Target, bis(5'-nucleosyl)-tetraphosphatase (symmetrical) from Kangiellaceae: MATYAIGDIQGCYDEFRLLLKTIAFNPSQDRLWLAGDLISRGPKSLEVLNYIYEHQDHFDIVLGNHDLHLLAVYYTGAKLPKNDDLNRILVADNVKPLMKFLRHQSIAVYDKHLDFLMTHAGVPPGWDLNQTLACAYELEQVLADKDSAIDFFQHMYGNKPNHWQKNLTGIDRLRFITNAFTRMRFCHQDGSLDFKSKSTPGKQTKGLSPWYELSDIAHETQVVFGHWAALEGQAKAKNIYAIDTGCVWGNRLTALRLEDHKRFHVKALRKWS

Starting minibinder: MFTLKDFDEFLNEKGIEELKEEIYKKFPDKRERERFIGKLEEAKKALKNGDIKDIYYARRILRRIAYRILKD

Every structure here, and every gain, loss or lack of change, was computed rather than measured.

## Trial 1

The verdict on the binder replacements L11→F and I52→Y was essentially unchanged predicted binding. Neither this variant nor its parent, the starting design, could be placed reliably on the target, so there were no contacts to compare. The parent was kept.

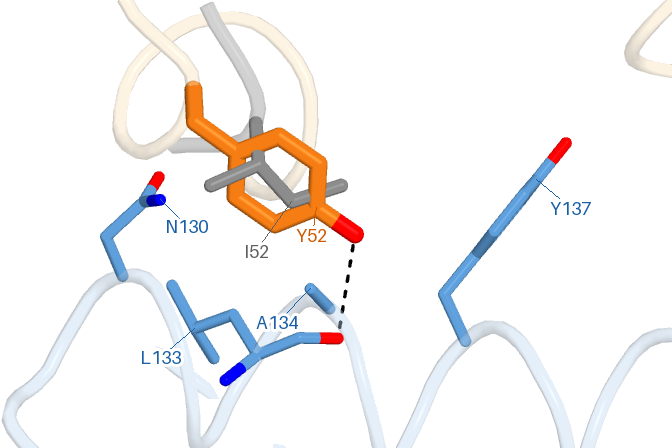
I52→Y near target N130, L133, A134 and Y137, with the old side chain gray, the new one orange and target residues blue. The close-ups each come from a single predicted structure, whose polar contacts are dashed; some don't hold up in repeat predictions, and the text doesn't count them.

## Trial 2

K5→F, R59→N, Y67→F and R68→L in the binder weakened predicted binding. All removed charged or polar groups, but the binder's position remained uncertain, leaving the decline unexplained. The set was dropped.

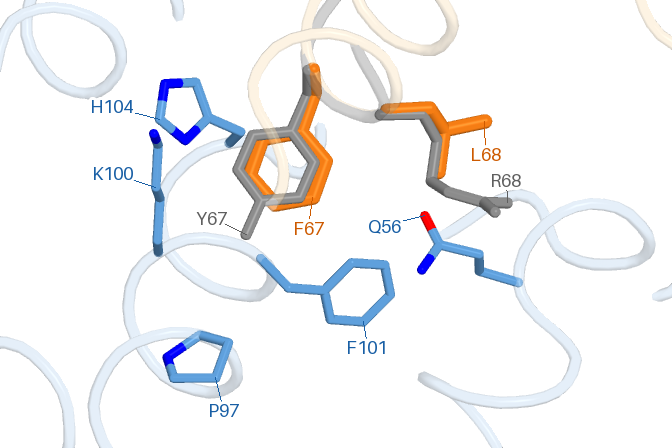
Y67→F and R68→L with target Q56, P97, K100, F101 and H104, the old binder overlaid on the new pose.

## Trial 3

Once the binder acquired L4→F, R59→V, Y67→K and R68→N, the modelled complex was less stable. Again no trustworthy pose emerged, and no single replacement could be blamed. The starting design remained the parent.

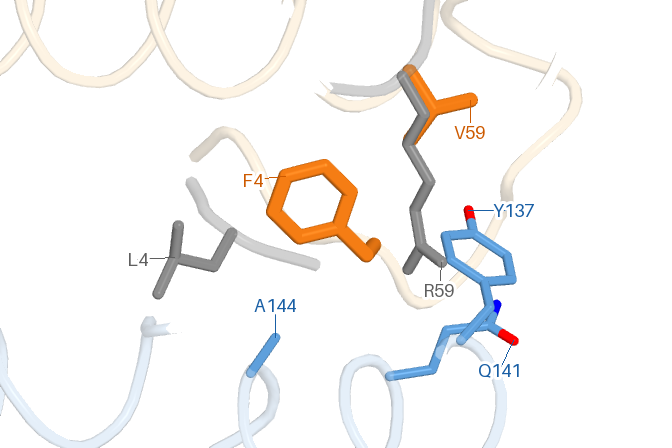
L4→F and R59→V with target Y137, Q141 and A144, the old binder overlaid on the new pose.

## Trial 4

With D8→E, K53→L and Y56→F, the complex seemed more tightly bound in the model. A definite pose appeared. In the binder's third helix, L53 rested against target Y110 and L129, and F56 against target L133 and A134. Removing a charge and a hydroxyl plausibly suited this nonpolar surface. E8, in the binder's N-terminal loop and longer than the aspartate it replaced, hydrogen-bonded to target Y137 and Q141. The replacements shared the credit, and the variant became the parent.

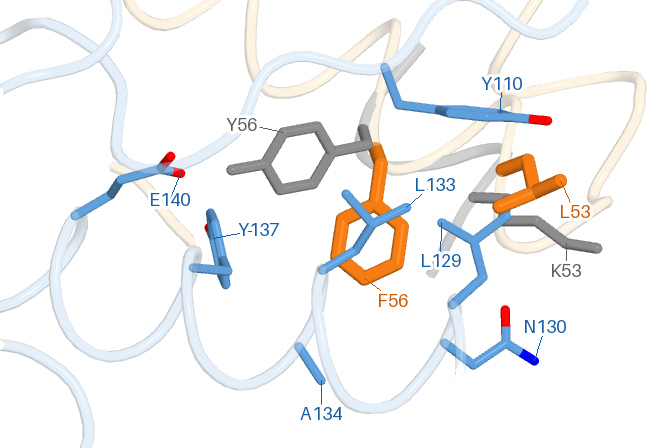
Y56→F and K53→L with target Y110, L129, N130, L133, A134, Y137 and E140.

## Trial 5

For L11→F alone, predicted affinity fell far below the parent's. The loop leucine had only grazed target Y137, yet with phenylalanine the pose became unreliable. The ring may have been too bulky, though so faint a contact hardly explained the loss. L11 was retained.

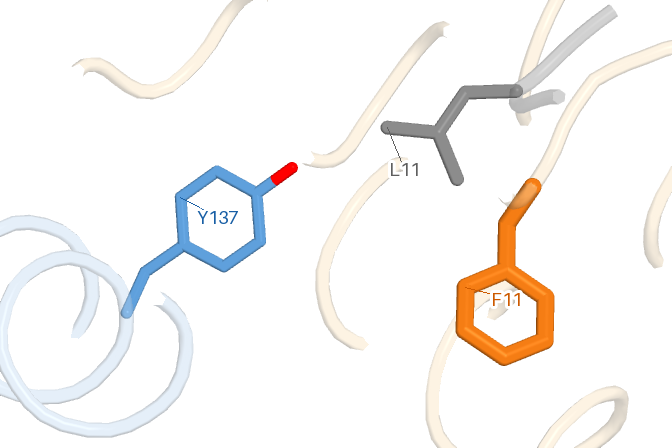
L11→F beside target Y137.

## Trial 6

The verdict on D54→E and R63→M was sharply reduced predicted binding. In the parent's third helix, D54 had formed a salt bridge with target K112, and R63 had lain against target E140. The variant had no dependable pose. Removing a positive charge beside E140 or lengthening the acid facing K112 could each have been responsible. Both were discarded.

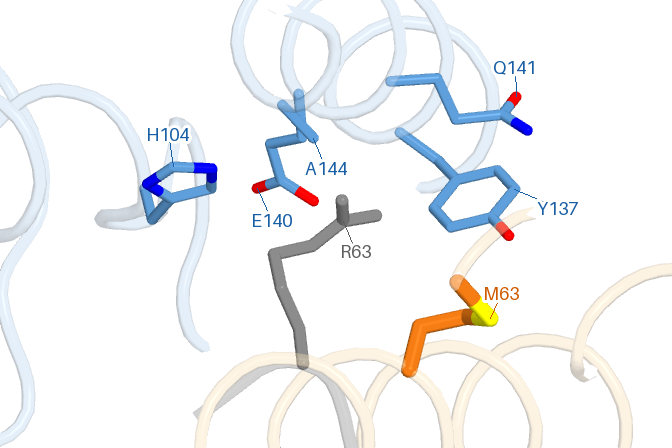
R63→M with target H104, Y137, E140, Q141 and A144.

## Trial 7

L4→F in the binder greatly strengthened predicted binding. The leucine, in the N-terminal loop, had touched only target H104; phenylalanine kept that contact and also reached A144 and D145. The broader ring probably bridged these parts of the target and anchored the loop, a benefit not evident among the other changes of trial 3. This variant became the parent.

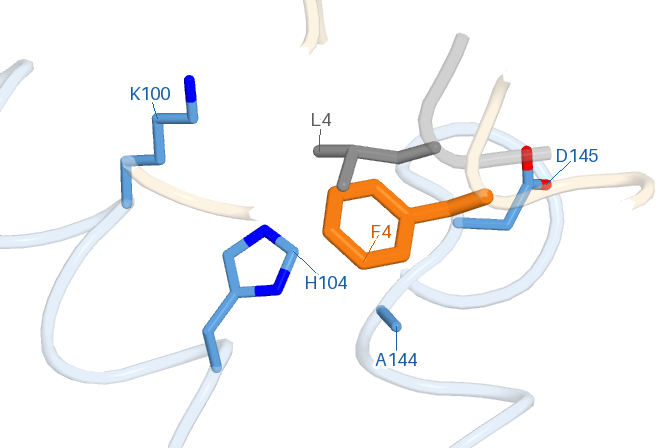
L4→F with target K100, H104, A144 and D145.

## Trial 8

After the binder took on K48→A, I55→F and I69→V, the computed complex was much less stable. None of the original residues had held a lasting target contact, and among the new ones only F55 brushed target Y137. Elsewhere, binder F4 and K5 lost touch with target D145, and binder Y67 lost its backbone hydrogen bond to target K100. The damage looked indirect, perhaps arising from altered packing within the binder. The parent stood.

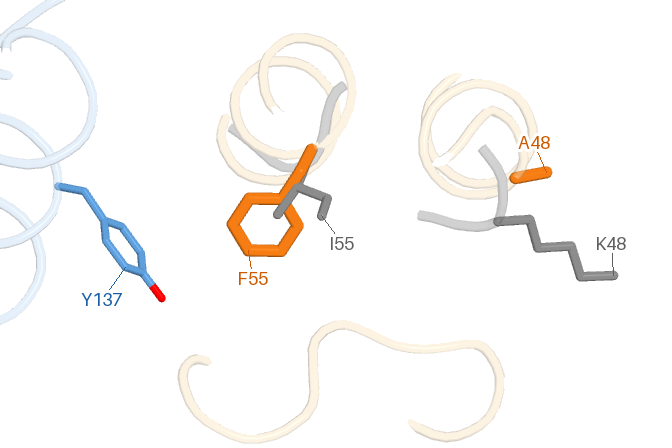
I55→F and K48→A, with target Y137.

## Trial 9

With I55→F and R59→F, the modelled complex seemed more loosely bound. Both rings, on the third helix, met target Y137, and F59 also reached Q141, which the arginine had not. However, binder F4 and K5 again lost contact with target D145. This echo of trial 8 cast suspicion on F55, although it was never tested alone. Neither replacement was kept.

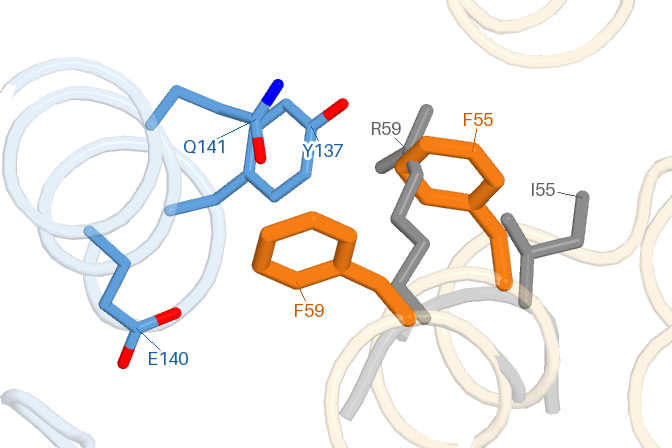
R59→F and I55→F with target Y137, E140 and Q141.

## Trial 10

For R59→F, A66→M, L70→V and K71→D, predicted affinity improved on the parent's. F59 lay against target Y137 as the arginine had, now pairing ring with ring. M66, like the alanine, made no stable target contact. In the C-terminal loop, V70 preserved the backbone hydrogen bond to target K100, and D71 lightly touched that lysine, a plausibly better charge match than K71.

Elsewhere, binder F7 gained contact with target Y137, while binder K5 and D51 formed salt bridges with target D145 and K112, respectively. The gain could not be assigned to one replacement, and all were carried forward.

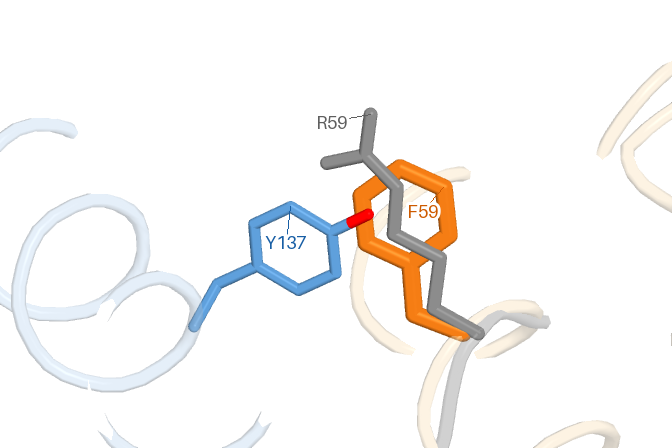
R59→F beside target Y137.

## Trial 11

The verdict on F4→L, F56→H and V70→A was greatly reduced predicted binding. L4 held none of the phenylalanine's contacts with target H104, A144 and D145. H56 stayed against target L133 and A134 and hydrogen-bonded to N130, but lost Y137. A70 kept the backbone bond to target K100.

Binder F2 picked up target Y137, but binder K5 lost its salt bridges to target D145 and D147, and binder Y67 its hydrogen bond to target Q56. Given trial 7, removing the F4 ring probably contributed. The parent was kept.

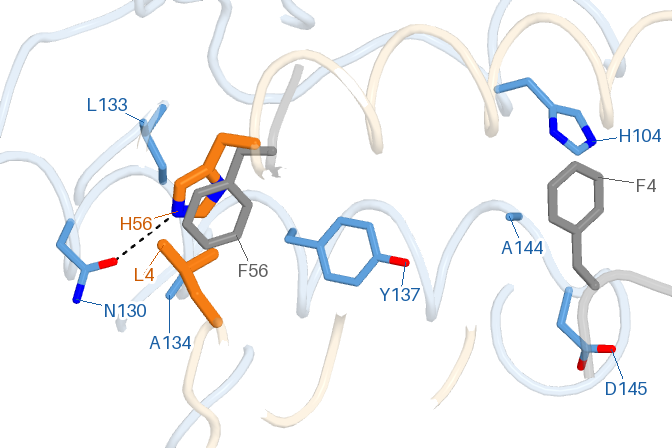
F56→H and F4→L with target H104, N130, L133, A134, Y137, A144 and D145.

## Trial 12

K45→R in the binder left predicted binding about as it was. This conservative swap in the second helix preserved the charge, and neither residue engaged the target consistently. It was not adopted.

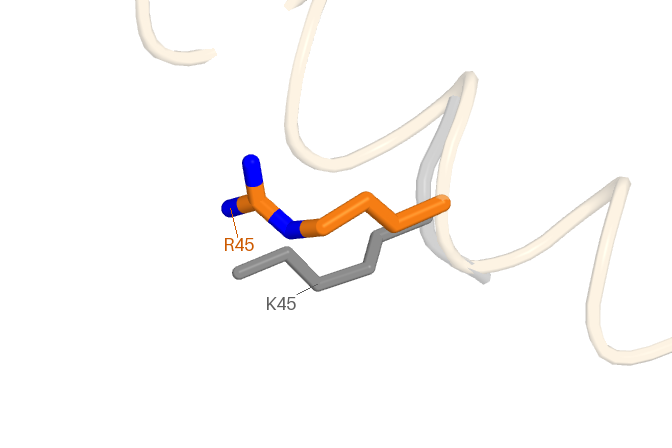
K45→R, with no target residue near enough to draw.

## Trial 13

When the binder acquired D51→E, the modelled complex was about as stable as before. The loop aspartate's salt bridge to target K112 disappeared, and glutamate found no regular partner. That bridge therefore seemed to contribute little. D51 stayed.

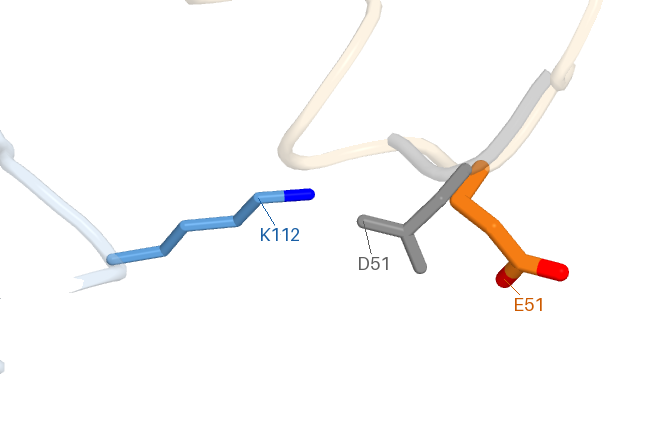
D51→E with target K112.

## Trial 14

With L62→V and R64→L, the complex seemed more tightly bound in the prediction. Both lay in the third helix, where position 62 had no persistent target contact before or after. R64 had formed a salt bridge with target D60 and hydrogen bonds to the backbone of target Q56 and F59, but sat close to the positively charged target R31. L64 merely skimmed target H104 and Q105.

Binder E8 gained packing against target Y137, while binder R60 lost a hydrogen bond to the target Y110 backbone. Relief of charge repulsion may have outweighed the lost bonds, though an effect of V62 could not be excluded. The variant became the parent.

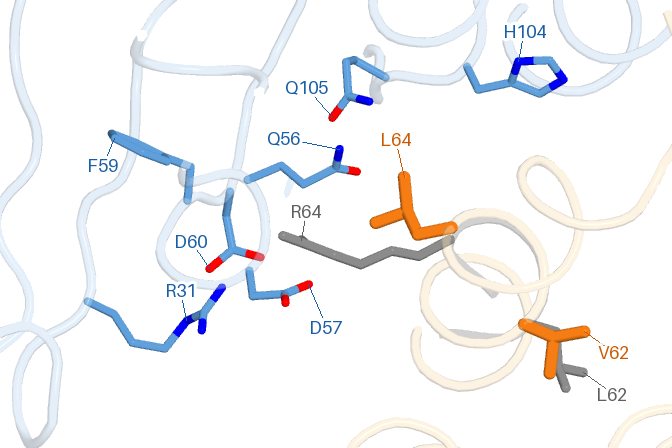
R64→L and L62→V with target R31, Q56, D57, F59, D60, H104 and Q105.

## Trial 15

For R63→F and R68→H, predicted affinity dropped steeply from the parent's. R63 had formed a salt bridge with target E140 and hydrogen bonds to S106 and the H104 backbone; phenylalanine offered only packing, against target Y137, E140 and Q141. R68 had bonded to target Q56 and D57, whereas histidine scarcely reached Q56.

Binder F4 also lost target H104, and binder K5 its salt bridges. These acidic, polar sites apparently preferred arginine's reach and charge. Both arginines were retained.

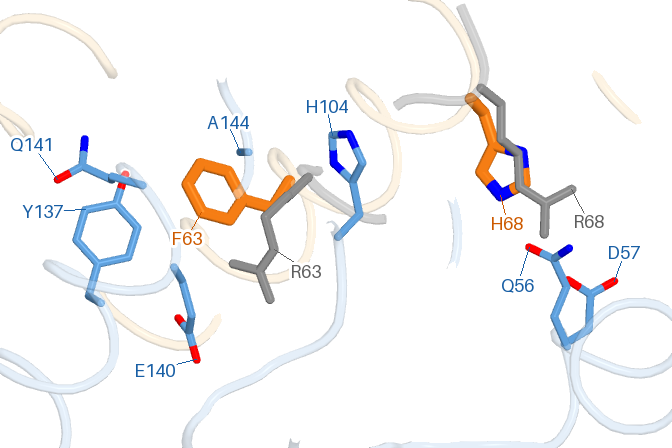
R63→F and R68→H with target Q56, D57, H104, Y137, E140, Q141 and A144.

## Trial 16

The verdict on F56→L, F59→L, R60→M and Y67→N was much weaker predicted binding. Along the third helix, L56 traded target Y137 for N130, while L59 still touched Y137. M60 met target Y110 but gave up the arginine's salt bridge to target D60 and its contact with V109. N67 touched and hydrogen-bonded to target H104, but lost the tyrosine's contacts with Q56, K100 and F101.

The binder shifted, bringing its D29 near the like-charged target D57 and breaking its K5 salt bridges. Losing several rings and a charge together probably loosened the fit. The set was dropped.

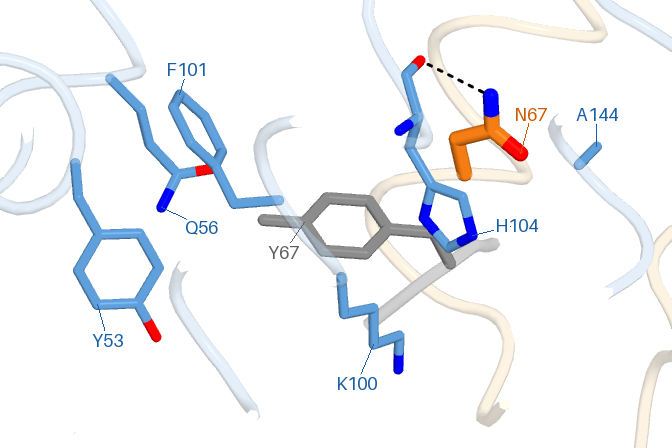
Y67→N with target Y53, Q56, K100, F101, H104 and A144.

## What the predictions favor

The best design came from trial 14. It had a confidently modelled interface and was predicted to bind far better than the start.

Final sequence: MFTFKDFEEFLNEKGIEELKEEIYKKFPDKRERERFIGKLEEAKKALKNGDILDIFYAFRIVRLIMYRIVDD

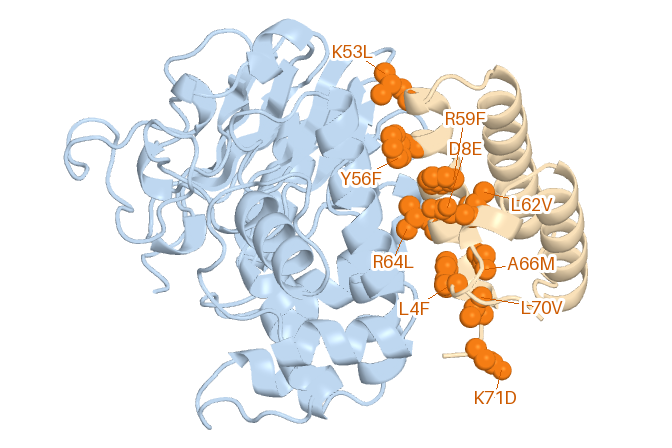
The final complex, with the target pale blue, the binder pale orange and side chains that differ from the start as orange spheres.

The predictions favored an aromatic ring at binder position 4, spanning target H104, A144 and D145; this was the only gain traced to a single replacement. Nearby, binder K5 paired with target D145 and D147, and binder E8 hydrogen-bonded to target Y137.

On the binder's third helix, they favored nonpolar L53, F56 and F59 over the target surface formed by Y110, L129, L133, A134 and Y137, and tyrosine at 67 against target Q56, K100, F101 and H104. Complementary charges completed the interface: binder D54, R60, R63 and R68 faced target K112, D60, E140 and D57, respectively. Evidence for these helix positions came from combined replacements, so their individual worth was less certain.

The predictions argued against phenylalanine at binder position 11 and, more tentatively, against phenylalanine at 55, a positive charge at 64 near target R31, and removal of the arginines at 60, 63 and 68. A new contact was a poor trade when it came with loosening of the N-terminal loop from target D145.